# Mutating a minibinder against a translation initiation inhibitor

The target was a translation initiation inhibitor from Gammaproteobacteria.

Target sequence: MLRHYNEPTLGIPSFPGSHLVMDDHYIYLSGLTAADLPDGAALLGDIRAETHQIMEYLSRLLAHAECTLDDSVRVDVHLTDLALQADFDAVYARWFSAPFYPTRTCTVSPQLAGGASVEVTLMARRPQQR

Starting binder sequence: NEIYDSDDDSEEVRKQREKNKRMREEINAPFRRFFKKAKGLSPKEAKAEGKKLVKEMDEIEKRYAKQ

Co-folded model of the target and the binder:
């Protein structure tokens, strides 16, 4: 059964998508930039601040599904410049439990919505009894 | 049989997770103050406040890196 969820603090999505979709096994999150976040425009251009708030909101979205970022299986990262990757990774990594990181692709996108420096898309697996 | 199993919760992993949680909670306080203040600011003023936020975040991160 598919469930759709939009986080009230993020408002109505400005695009034809949902913040979160969930089936019986997986959680699918739309990509987030700091421009999508409440008052996030003030963070644009500061890669560490953008990353922190994106990860905070991804964590909040997963909590709606009773999951944490440790349940993540796939992450896609879009940066406007690869020179930003070291600073992005320094913040990003602390949201996970080393060495148990999700799989990841990190690529360059010349422009992101709202003038953001980074966009993060995430998929998680729902916890199951062993 | 996987070499790296996420259910394999060593003491080192648990300590790292708790340290990261404390750091994030400490960093979230300056973010909350920033968002409260930024609501009444022009874009230029909000950008200046954002730079102060990043400095505070960097100071916290340096403290945790020394542990």
């Amino acid at each position: 059964m598919l469930r759709h969820y939009n986080e009230p603090t993020l408002g109505i999505p400005s695009f034809p998508g949902s913040h979160l979709v969930m089936d019986d096994h997986y959680i699918y999150l739309s990509g987030l930039t700091a421009a999508d976040l409440p008052d996030g425009a003030a963070l644009l251009g500061d890669i560490r601040a953008e990353t922190h708030q994106i990860m905070e909101y991804l964590s909040r979205l997963l909590a709606h599904a009773e999951c944490t970022l440790d349940d993540s299986v796939r992450v896609d990262v879009h940066l406007t410049d690869l020179a930003l990757q070291a600073d992005f990774d320094a913040v990003y990594a602390r949201w996970f439990s080393a060495p148990f990181y999700p799989t990841r692709t990190c690529t360059v996108s010349p422009q992101l919505a709202g003038g953001a420096s980074v966009e993060v898309t995430l998929m998680a697996r729902r916890p199951q009894q062993r | 049989n996987e070499i790296y199993d996420s259910d394999d919760d060593s003491e080192e992993v648990r300590k790292q997770r708790e340290k990261n949680k404390r750091m994030r909670e400490e960093i979230n306080a300056p973010f909350r103050r920033f968002f409260k203040k930024a609501k009444g600011l022009s874009p230029k003023e909000a950008k200046a406040e954002g730079k102060k936020l990043v400095k505070e975040m960097d100071e916290i991160e340096k403290r945790y890196a020394k542990q």

Every structure and every effect on binding described here came from computation, not from experiment.

## 1. D9E, D58L

D9E in the binder's N-terminal loop and D58L in helix 2 gave a better predicted binder, which became the parent. Position 9 had no steady target contact in either form. Position 58 traded a salt bridge with target R48 for packing against it. Leucine may suit the aliphatic stretch of that arginine, but neither mutation was tested alone.

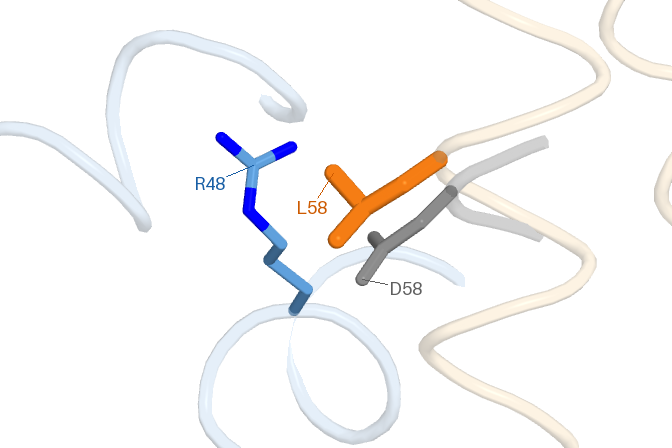
D58L beside target R48, with the old side chain gray, the new one orange and the target residue blue. Dashes in these pictures mark polar contacts in a single prediction; the text goes by what most predictions agree on, which may be fewer bonds.

## 2. V13T

With V13T in helix 1, the variant was a poorer predicted binder than its parent. Threonine kept valine's packing on target F100, added packing on S97 and hydrogen-bonded to the A98 backbone. However, binder R17 lost its hydrogen bond to target S97, which may have outweighed those gains.

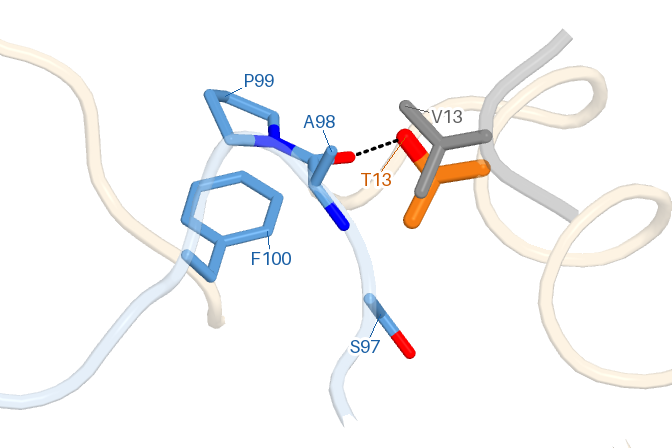
V13T beside target S97, A98, P99 and F100.

## 3. Y4F, I27L, N28D, E61N

Combining Y4F, I27L, N28D and E61N made neither a better nor a poorer predicted binder, so the parent stayed. Binder F4 gained packing on target P99 and F100, and L27 preserved contact with target H52. Binder D28 lost the hydrogen bond to that histidine and put negative charge near target E56. In helix 2, N61 exchanged salt bridges to target R48 and R94 for a hydrogen bond to R94. Gains and losses may have cancelled.

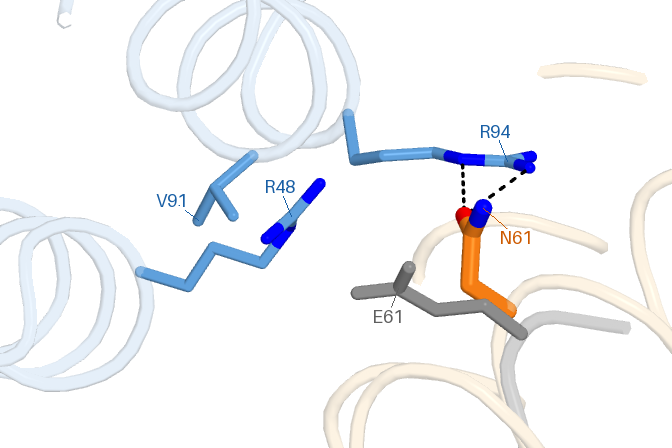
E61N near target R48, V91 and R94.

## 4. Y64S

Y64S in helix 2 produced a poorer predicted binder. Neither tyrosine nor serine touched the target consistently, so the contacts did not explain the result. Serine's low helix propensity might have mattered.

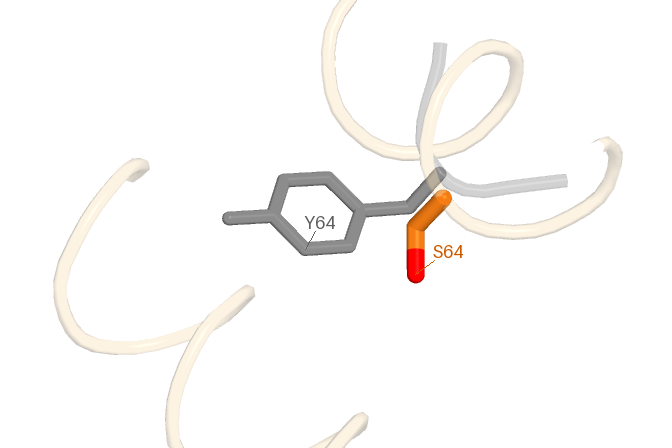
Y64S, with no target residue near enough to draw.

## 5. N20H, M23G

The helix 1 pair N20H and M23G yielded a far poorer predicted binder. Histidine retained asparagine's contacts with target R94 and added a hydrogen bond to the F96 backbone. Glycine gave up methionine's packing on target R94, while binder F35 lost target L43. Glycine could also have loosened the helix, although the two mutations' effects were not separated.

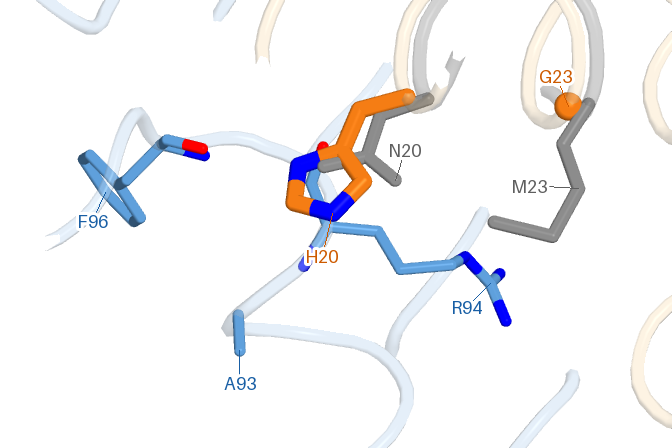
N20H and M23G near target A93, R94 and F96.

## 6. F31Y

F31Y alone made the design a far poorer predicted binder. In helix 1, phenylalanine had nestled among target L43, A49, H52 and Q53. Tyrosine replaced the A49 packing with a hydrogen bond to that residue's backbone, and binder F35 lost contact with target L43. The site probably had little room for a hydroxyl, which is also costly to remove from water.

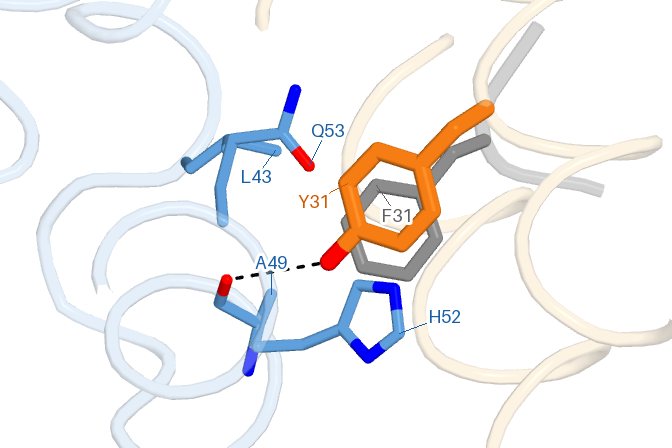
F31Y among target L43, A49, H52 and Q53.

## 7. N20R

The N20R variant was a poorer predicted binder. From helix 1, arginine reached target D70 with a salt bridge, lay against R94, W95 and F96, and hydrogen-bonded to S97 and the F96 backbone. Yet binder positions 20 and 24 both lost hydrogen bonds to the target R94 backbone, and binder R17 lost its bond to target S97. The longer side chain apparently disturbed a polar network worth more than its new contacts.

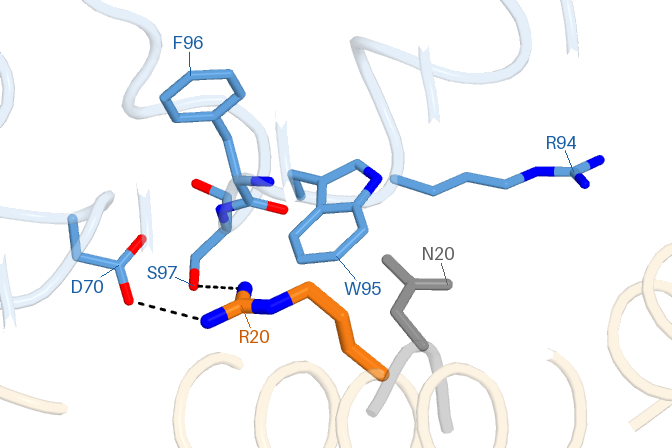
N20R with target D70 and R94 through S97.

## 8. Y4F, F31S, K39R, K47M

A far poorer predicted binder resulted from Y4F, F31S, K39R and K47M. Binder F4 packed against target P99 and F100, binder R39 formed a salt bridge with target D39, and binder M47 reached target A42. Serine at 31, however, offered only a hydrogen bond to target Q53. Losing the aromatic ring was the likeliest cause, consistent with that position's sensitivity in variant 6.

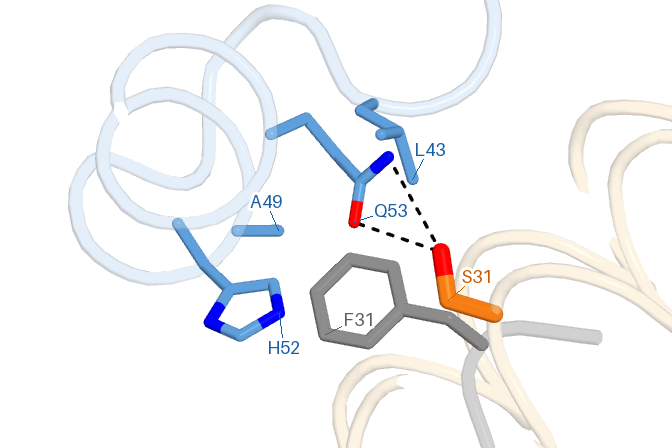
F31S facing target L43, A49, H52 and Q53.

## 9. V13W, K47N, M57E, E61K

Together, V13W, K47N, M57E and E61K gave a far poorer predicted binder. It could not be placed reliably on the target, leaving its contacts unknown. In the parent, M57 had packed against target R48 and H52, and E61 had paired with target R48 and R94. Charging the first position and reversing the second could have spoiled this patch, though the other mutations may have contributed.

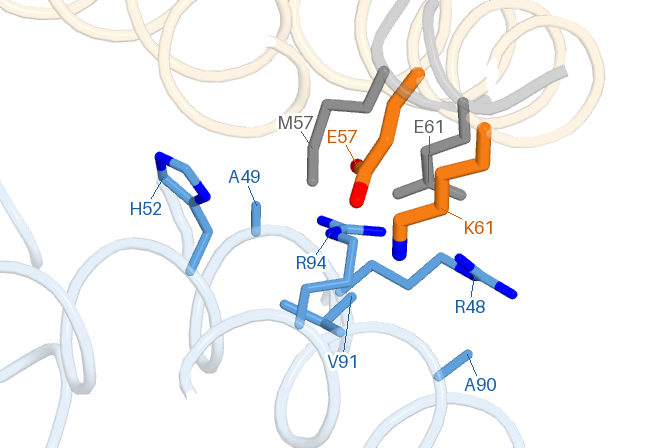
E61K and M57E overlaid on the parent's pose, near target R48, H52 and R94.

## 10. G50L

G50L in helix 2 made a better predicted binder and was carried forward. Glycine had only grazed target D46, whereas leucine packed against both L43 and D46. Binder R17 and M57 also gained packing on target S97 and V91, respectively. Leucine probably filled empty space at the interface and may have steadied the helix too.

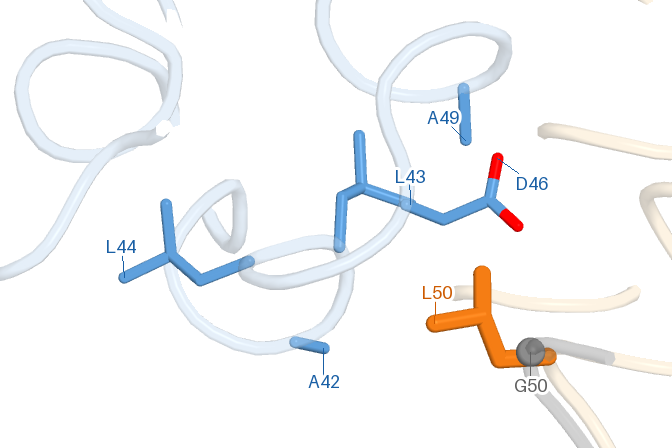
G50L beside target L43, D46 and A49.

## 11. D8H, E18A, N28S, P30A

The variant carrying D8H, E18A, N28S and P30A was about as good a predicted binder as its parent and was not kept. Positions 8, 18 and 30 lacked lasting target contacts before and after. Serine at 28 preserved the hydrogen bonds to target H52 and E56, suggesting that another small, neutral polar residue could serve there.

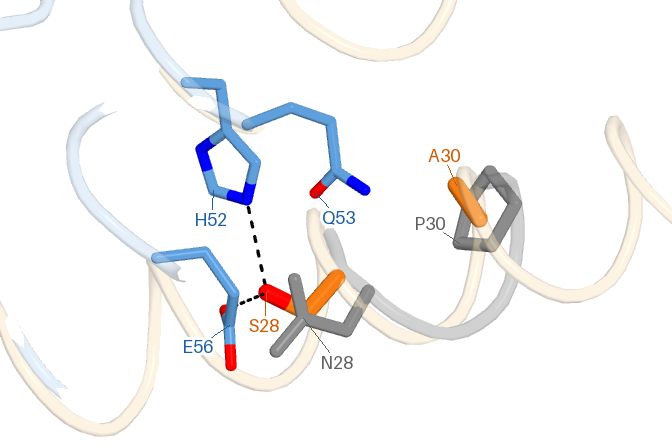
N28S and P30A, shown with target H52, Q53 and E56.

## 12. D5N, N28I, F35R, E61L

D5N, N28I, F35R and E61L left a far poorer predicted binder, with no trustworthy model of the complex. Isoleucine's side chain could not supply asparagine's hydrogen bonds to target H52 and E56, nor could leucine replace glutamate's salt bridge to target R48. F35R put a charge where a ring had contacted target D39, L43 and Q53. Any of these might have been responsible.

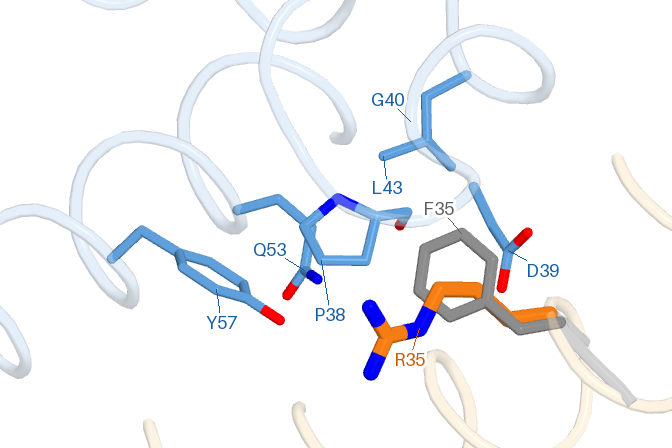
F35R superimposed on the parent's pose, near target D39, L43 and Q53.

## 13. R17H, M57Y

Pairing R17H in helix 1 with M57Y in helix 2 produced a far poorer predicted binder. Histidine maintained arginine's hydrogen bond and packing with target S97. Tyrosine kept contact with target R48 but lost H52 and V91. A rigid ring may have fitted worse than flexible methionine, though R17H could share the blame.

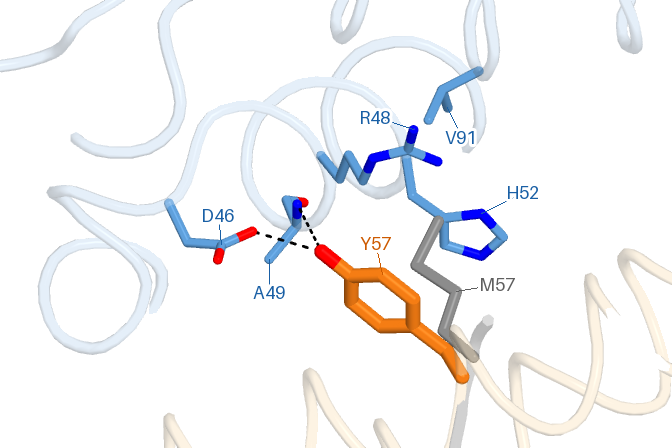
M57Y near target R48, H52 and V91.

## 14. F34L, K39M, K47L, L50Y

With F34L, K39M, K47L and L50Y, the design was a far poorer predicted binder whose placement was uncertain. The parent's F34 had rested on target A42 and L43, its L50 on target L43 and D46, and its K47 had hydrogen-bonded to the target L44 backbone. Shrinking one hydrophobic side chain while enlarging another may have upset the fit around target L43.

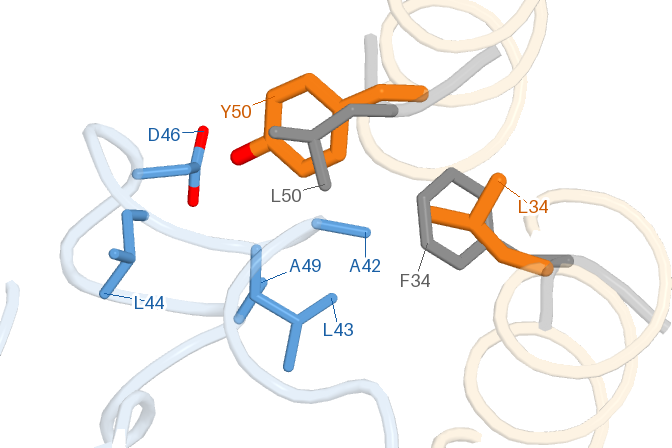
L50Y and F34L laid onto the parent's pose, near target A42, L43 and D46.

## 15. V13T, Q16N, E18A, P30A

Four helix 1 mutations, V13T, Q16N, E18A and P30A, gave a better predicted binder and were all retained. Threonine kept the packing on target S97 and F100 and swapped packing on A98 for a backbone hydrogen bond. The other three positions made no persistent target contact. Removing proline may have helped the helix, but the contacts did not explain the gain: V13T alone had hurt an earlier parent, and E18A and P30A had appeared in a neutral variant.

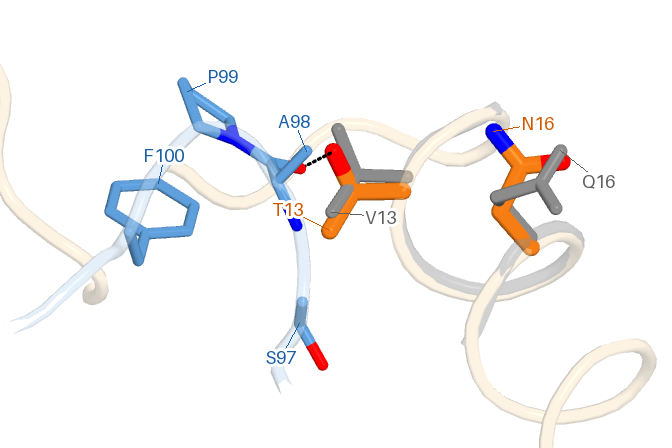
V13T and Q16N, shown with target S97 through F100.

## 16. A48K

A48K in helix 2 gave a comparable predicted binder, and the parent was kept. Neither side chain engaged the target steadily, which fitted the lack of change.

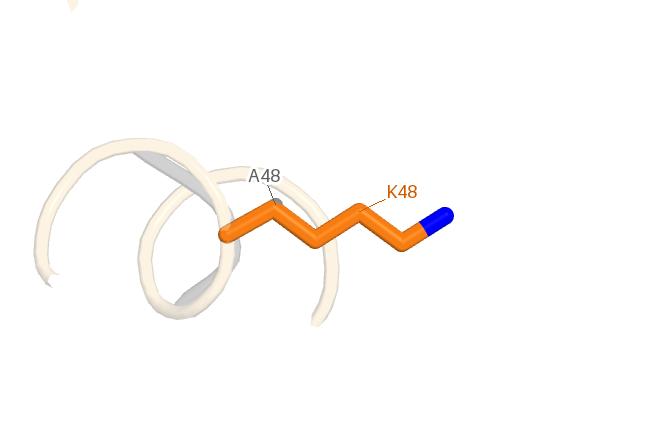
A48K, with no target residue within drawing distance.

## What the predictions favored

Variant 15 was the best design and a far better predicted binder than the start. It carried D9E, V13T, Q16N, E18A, P30A, G50L and D58L.

Final binder sequence: NEIYDSDDESEETRKNRAKNKRMREEINAAFRRFFKKAKGLSPKEAKAELKKLVKEMLEIEKRYAKQ

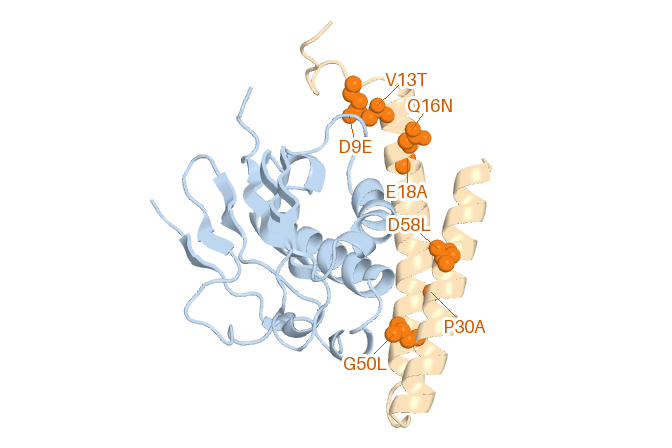
The final complex, with the target pale blue, the binder pale orange and the mutated side chains as orange spheres.

The predictions favored hydrophobic cover around target L43, supplied by binder F31, F34, F35 and L50. Single mutations gave the clearest evidence: phenylalanine was preferred to tyrosine at 31, and leucine to glycine at 50. Around target R48, the favored combination was flexible M57, aliphatic L58 and acidic E61, which also paired with target R94, although these positions were only changed in groups.

Along helix 1, the best model used binder R17, N20 and R24 for polar contacts with target D70, S97 and the R94 backbone. Binder M23 and I27 packed against target R94 and H52, respectively, while a neutral polar residue at 28 bonded to target H52 and E56. Binder Y4 and the small T13 met target F100.

The predictions argued against arginine at 20 and serine at 64 and, less directly, against glycine at 23, charge at 35, charge or a ring at 57, and lysine at 61. Extra hydrogen bonds and salt bridges tended not to help when existing packing or polar contacts were lost alongside them.